Student: The target is a DUF3630 domain-containing protein from Shewanella: MKLTAIKLDRDTLSLSIQADIDFEQFELFAEPFAKALDCHVVERQWGADRHQWLLEFEGTHLQLHYEFYGDICWLSTDREDEYEVLVYLAELMKPYTN

The starting binder is a nanobody: EVQLLESGGGEVQPGGSLRLSCAASGFNGPLESRHWYRQAPGKQREWVSTILNVSTFKYAESVKGRFTISRDNAKNTLYLQMSSLRAEDTAVYYCAAALKDRSYVYDYAYWGQGTLVTVKP

Structure prediction before any mutation:
């Protein structure tokens, strides 16, 4: 797994992820990504132009999104008090960045 | 009920500018990604731009450098600032939104009714 960049945004409760991702084979990115972060994959959903996987990290639910046309990938949380989980996961991602 | 309402379309001369707005209502909490699409007569719907936040956004090559996407989370409003408009930009412009709810994954994303932009020849 190789990440080019990551960026936290508190206003949208999101952690954006830049990586080389193939929409048709999203699992080739997402499965190793979840495993590297010790996340459990709860549910895998996808449609014509996006993927949305439900992950769990130590009791916290996170959504992993990828949108084909924009080529954007991010993790998000539903609640403000869950944002620090994104901050922690960003630290775990650093060895994979660059 | 979730609704997306586009506004700001109209007629403009080549080289002109317009600002499109898309107001969202009926949502609980912040919206995820937001999008602009357009459809010219007799053509397939074409992706224009996507925004997640102030630092994460993308543009189709055909509009890069001329269009600017932005969002105002407090007003639940998406904007498309269009400048240096050309005849090929003539289309009905649609906004779309992705929510955290899984019901939007299967192309059930909320879409507006569209706003017409006409760039005179």
């Amino acid at each position: 797994m190789k990440l080019t960049a990551i960026k936290l945004d508190r206003d949208t409760l999101s952690l954006s992820i830049q990586a080389d991702i193939d929409f048709e084979q999203f699992e080739l990115f997402a499965e190793p990504f979840a495993k590297a972060l010790d996340c459990h994959v709860v549910e895998r959903q996808w449609g014509a132009d996006r993927h949305q996987w439900l992950l769990e990290f130590e009791g916290t639910h996170l959504q992993l999104h990828y949108e084909f046309y924009g080529d954007i990938c991010w993790l998000s949380t539903d609640r403000e008090d869950e944002y620090e989980v994104l901050v922690y996961l960003a630290e775990l991602m650093k060895p994979y960045t660059n | 009920e979730v609704q997306l309402l586009e506004s700001g379309g109209g007629e403009v001369q080549p080289g002109g500018s317009l600002r499109l707005s898309c107001a969202a209502s009926g949502f609980n909490g912040p919206l995820e990604s937001r999008h602009w699409y357009r459809q010219a007569p007799g053509k397939q719907r074409e992706w224009v731009s996507t925004i997640l936040n102030v630092s994460t956004f993308k543009y189709a090559e055909s509009v890069k450098g001329r269009f600017t996407i932005s969002r105002d989370n407090a007003k639940n409003t998406l904007y498309l600032q269009m400048s240096s408009l050309r005849a090929e930009d003539t289309a009905v412009y649609y906004c779309a939104a992705a929510l955290k709810d899984r019901s939007y994954v299967y192309d059930y994303a909320y879409w507006g009714q569209g706003t017409l932009v006409t760039v005179k020849p």

Where do they meet?

Tutor: Mostly on the target's strands and adjoining loops. All structures and binding effects here are computed, not measured. With each chain numbered sequentially, the binder's Glu32 and Ser33 in CDR1 and Leu52 in CDR2 gather around target Trp74, while framework Trp47 rests against target Tyr69 and Gly70. CDR3 reaches the target's Glu43, Gln45 and Gln52. Each variant is compared with the template, the best design so far.

Student: What does arginine in place of Asp107 do?

Tutor: It is predicted to diminish binding. This CDR3 aspartate lies near target Asp49, so reversing its charge might seem helpful. But the variant has no reliable modelled pose, and contacts cannot explain the result.

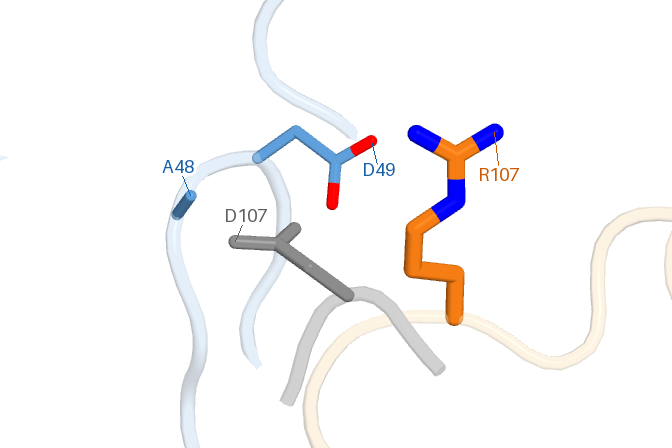
Arginine in place of Asp107 near target Ala48 and Asp49, with the old side chain gray, the new one orange and target residues blue. Here and below, any dashes link polar atoms that lie close in one sampled model; only those that persist from model to model count as bonds in the text.

Student: And glutamine in place of Thr56?

Tutor: Predicted affinity is lower. In CDR2, Thr56 hydrogen-bonds to target Ser16 and fits against Ser16 and Ile72. The variant's placement is uncertain, though glutamine may be too long for that spot.

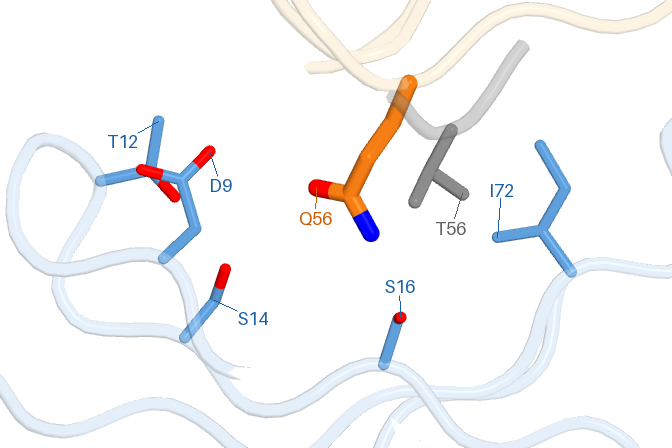
Glutamine in place of Thr56, with target Ser14, Ser16 and Ile72.

Student: What about asparagine in place of Thr56, with tyrosine in place of Arg102?

Tutor: That variant is less likely to bind, by the model. It gives up both the threonine and a CDR3 arginine that forms a salt bridge with target Glu43. No dependable pose emerges, and either edit could be responsible.

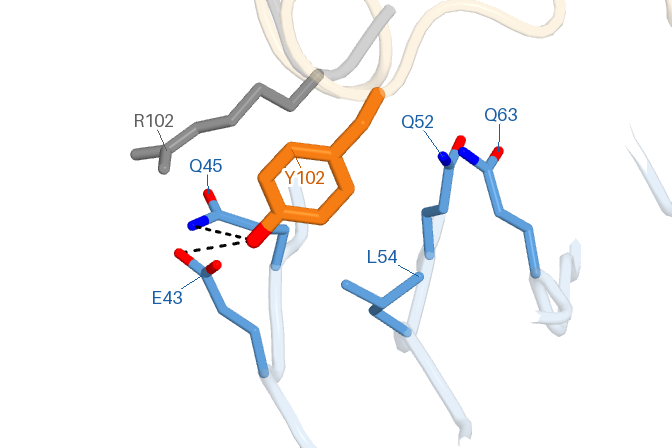
Tyrosine in place of Arg102, with target Glu43, Gln45 and Gln52.

Student: How does threonine in place of Lys58 fare?

Tutor: Predicted affinity is far higher, and this becomes the template. The CDR2 lysine lies against target Gly70 and hydrogen-bonds to the backbone of Asp71; threonine keeps the Gly70 contact and bonds to that residue's backbone instead. Elsewhere, binder Tyr106 meets target Gln45, and binder Asp107 is no longer close to target Asp49. A shorter side chain may let the whole binder settle better.

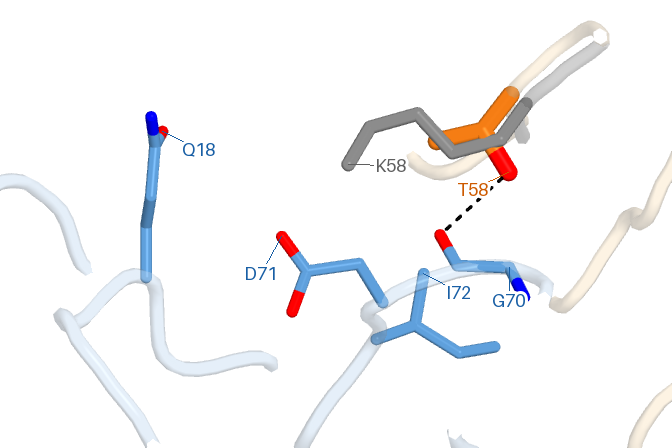
Threonine in place of Lys58, with target Gly70, Asp71 and Ile72.

Student: And glutamine in place of Arg102?

Tutor: It is predicted to diminish binding sharply. In this template, Arg102 hydrogen-bonds to target His61 and pairs with target Asp78, whereas glutamine only grazes target Gln52. The repulsion near target Asp49 returns, and binder Glu32 loses its bond to target His65. Arginine's charge and reach probably help position CDR3.

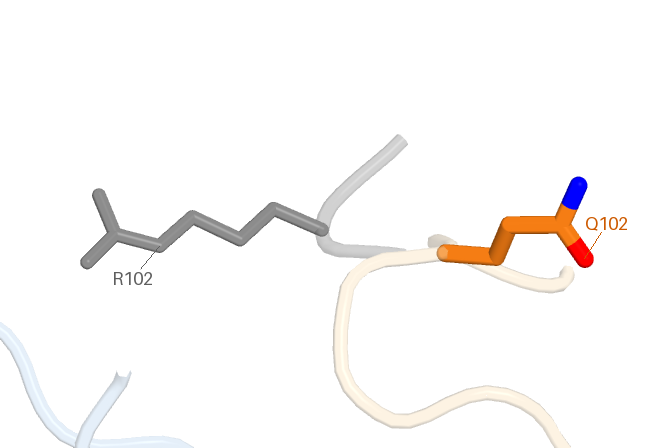
Glutamine in place of Arg102, with the old binder overlaid on the new pose.

Student: What happens with proline in place of Val54 and arginine in place of Lys100?

Tutor: Predicted affinity is far lower. In CDR2, proline loses valine's faint contact with target Asp9. In CDR3, arginine keeps lysine's bonds to the backbone of target Thr12 and Thr77 and adds contact with Ser76. However, binder Glu32 loses its bond to that serine, and binder Thr56 and Tyr106 lose packing. Either proline's rigidity or arginine's bulk could be the cause.

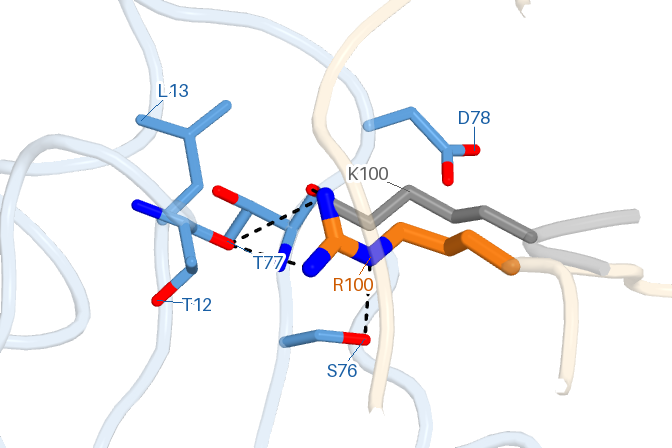
Arginine in place of Lys100, with target Thr12, Ser76 and Thr77.

Student: What about tryptophan in place of Ala109?

Tutor: By the model, it is less likely to bind. This CDR3 alanine has no stable target contact, and tryptophan merely brushes target Arg50. Binder His35 and Tyr104 actually gain contacts, so the interface doesn't explain the decline.

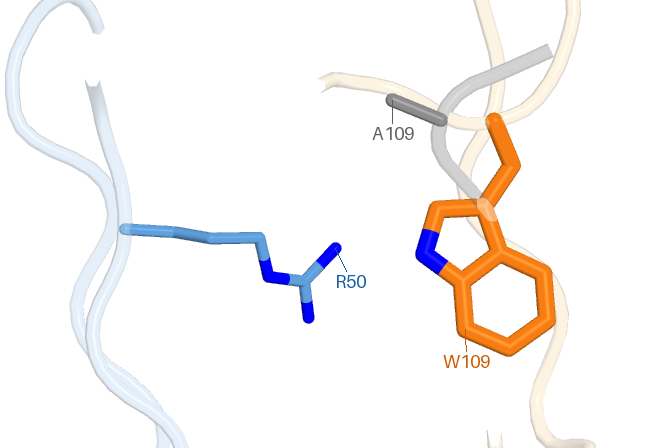
Tryptophan in place of Ala109, with target Arg50.

Student: And tyrosine in place of Leu52?

Tutor: That variant is far less likely to bind, by the model. Leucine supplies a nonpolar surface against target Trp74. The variant cannot be placed reliably, but a larger, stiffer ring may not fit there.

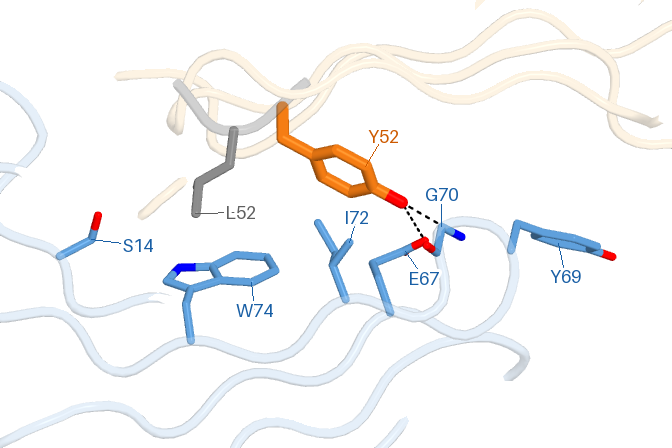
Tyrosine in place of Leu52, with target Glu67, Ile72 and Trp74.

Student: What does serine in place of Val54 do?

Tutor: Predicted affinity is about the same, so the template stays. Both residues only skim target Asp9, suggesting that neither contributes much. Binder Asp107 moves near target Asp49 again, without evident cost.

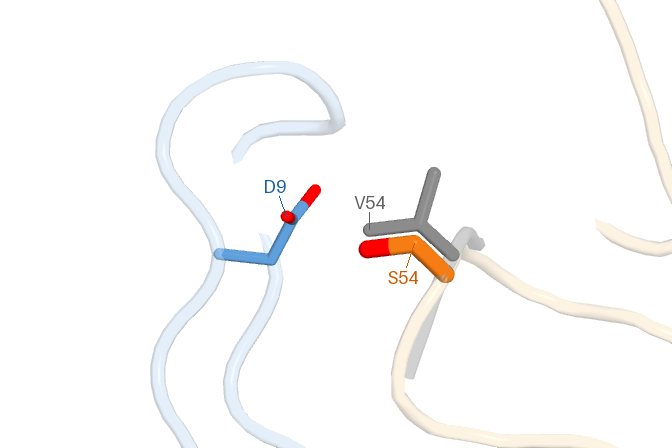
Serine in place of Val54, with target Asp9.

Student: And isoleucine in place of Val105?

Tutor: Predicted binding is essentially unchanged, and valine stays. Either CDR3 side chain makes only glancing contact with target Gln45 and Gln52, so the extra carbon apparently finds little to grip.

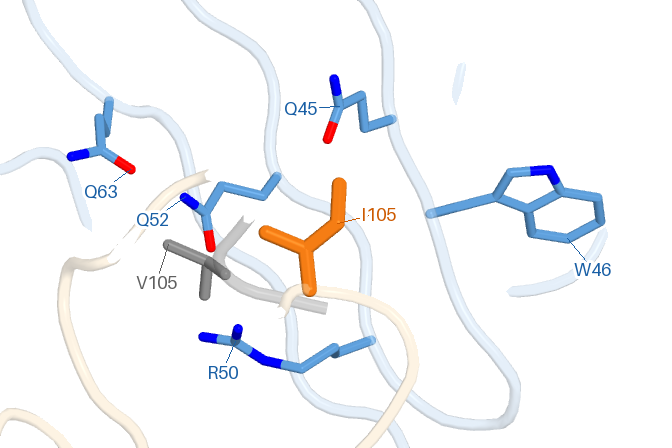
Isoleucine in place of Val105, with target Gln45 and Gln52.

Student: How about glycine in place of Asn53?

Tutor: It is predicted to diminish binding greatly. In CDR2, Asn53 sits against target Asp9 and hydrogen-bonds to target Ser14. The new pose is uncertain, but glycine has no side chain for those contacts and may also loosen the loop.

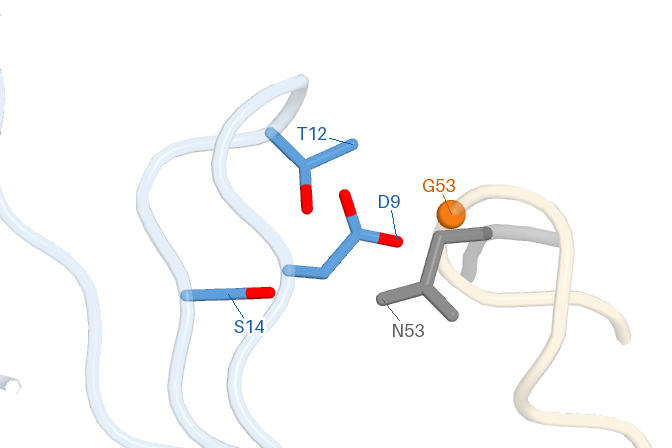
Glycine in place of Asn53, with target Asp9, Thr12 and Ser14.

Student: What about arginine in place of His35, with histidine in place of Val105?

Tutor: Predicted affinity is much lower. In CDR1, His35 hardly reaches target Glu67, while arginine forms salt bridges with both Glu67 and Asp49. His105 loses valine's light contacts, though other binder residues gain some. These contacts don't account for the drop, and they show that added salt bridges need not mean a better prediction.

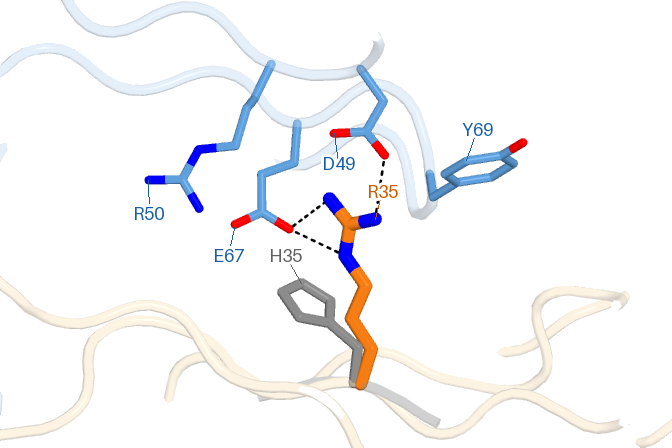
Arginine in place of His35, with target Asp49 and Glu67.

Student: And histidine in place of Ala98, with glutamine in place of Asp107?

Tutor: The pair is predicted to boost binding, and both CDR3 edits enter the template. Ala98 scarcely touches target Arg50 and Glu67, and Asp107 has no steady partner. Now both new residues lie against target Arg50, with glutamine also meeting Gln52. Binder Asn53 gains contact with target Thr12, and binder Asn73 bonds to target Asp11. Filling the space around Arg50 plausibly helps, but neither edit can be credited alone.

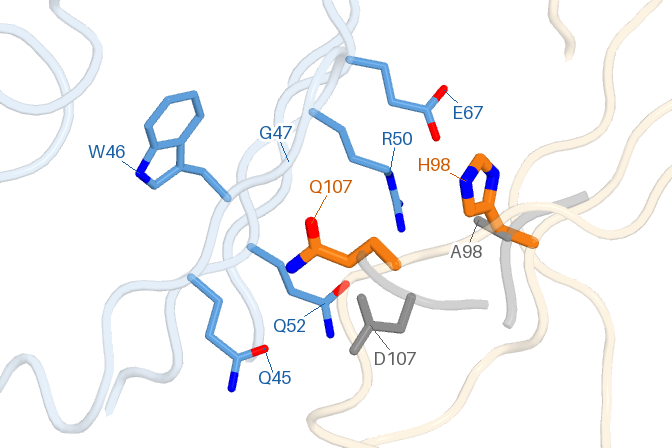
Histidine in place of Ala98 and glutamine in place of Asp107, with target Arg50, Gln52 and Glu67.

Student: What happens with arginine in place of Thr58 and aspartate in place of Gln107?

Tutor: The variant is less likely to bind, by the model. Arginine touches target Gly70 and Ile72 but lacks threonine's backbone bond. Aspartate trades glutamine's packing for bonds from its own backbone to target Arg50 and Gln52. Binder Arg102 and Tyr104 gain contacts, while Thr56 and Asn73 lose some. This fits a preference for a short residue at 58, without isolating it.

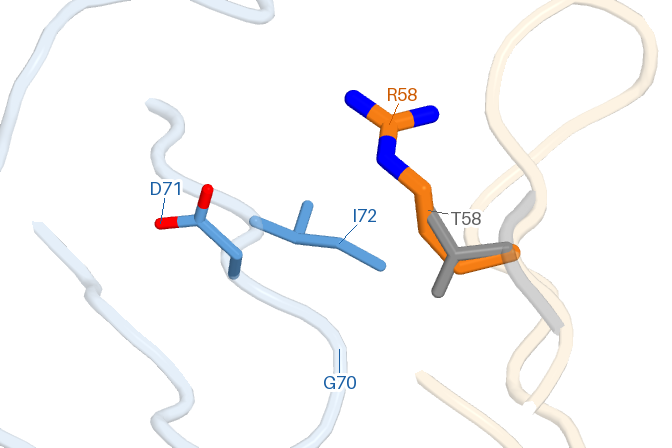
Arginine in place of Thr58, with target Gly70, Asp71 and Ile72.

Student: And tyrosine in place of Lys100, with serine in place of Tyr104?

Tutor: Together these CDR3 edits are predicted to diminish binding steeply. Tyr100 bonds to target Arg50 and Glu67, abandoning lysine's hold on the backbone of target Thr12 and Thr77. Tyr104's ring rests on target Glu43 and Gln45, whereas serine just brushes Gln52. Either loss might outweigh the new contacts.

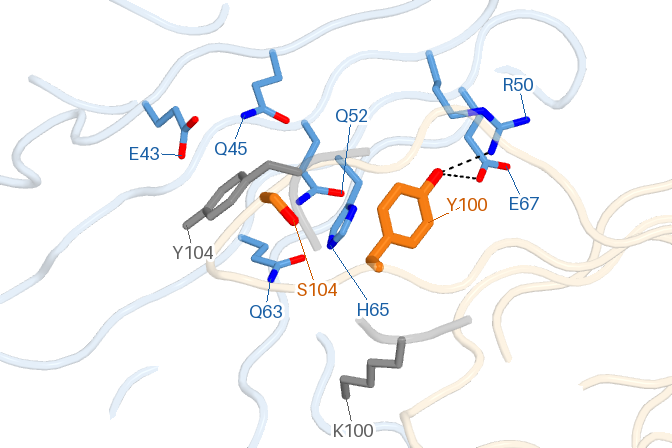
Tyrosine in place of Lys100 and serine in place of Tyr104, with target Glu43, Gln45, Arg50 and Glu67.

Student: What does glutamate in place of Ser103 do?

Tutor: Predicted affinity is higher, and the edit joins the template. Serine grazes target Gln45 and glutamate has no stable target contact, so the effect is probably indirect. Neighboring binder Tyr104 gains a bond from its backbone to target Gln45 and settles against His61 and Gln63, suggesting a better-seated CDR3.

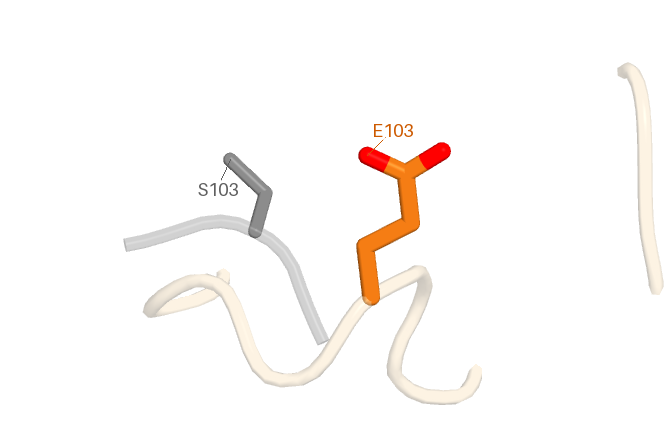
Glutamate in place of Ser103, with the old binder overlaid on the new pose.

Student: Which design is best overall?

Tutor: The one carrying Thr58, His98, Glu103 and Gln107, whose predicted affinity is far higher than the starting design's: EVQLLESGGGEVQPGGSLRLSCAASGFNGPLESRHWYRQAPGKQREWVSTILNVSTFTYAESVKGRFTISRDNAKNTLYLQMSSLRAEDTAVYYCAAHLKDREYVYQYAYWGQGTLVTVKP

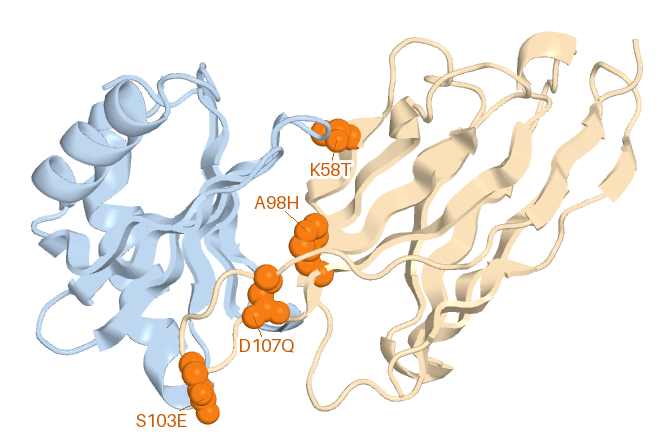
The final complex, with the target pale blue, the binder pale orange and side chains that differ from the start as orange spheres.

Student: So what does this target want from a binder?

Tutor: The predictions favor a snug patch around target Trp74, formed by binder Glu32, Ser33 and aliphatic Leu52. Beside it they favor compact hydrogen-bonding residues: Asn53 for target Thr12 and Ser14, Thr56 for target Ser16, and Thr58 for the backbone of target Gly70.

In CDR3, they favor Lys100 reaching the target backbone, aromatic Tyr104 and Tyr106 lying against the target, and polar His98 and Gln107 beside target Arg50, though that evidence comes from paired edits or contacts alone. Glutamate is favored at 103, and arginine over glutamine at 102, although neither holds a steady target contact in the final pose. Positions 54 and 105 tolerate serine and isoleucine, respectively.

The predictions argue against tyrosine at 52, glycine at 53, longer side chains at 56 or 58, tryptophan at 109, and adding arginine merely because an acidic target residue is nearby.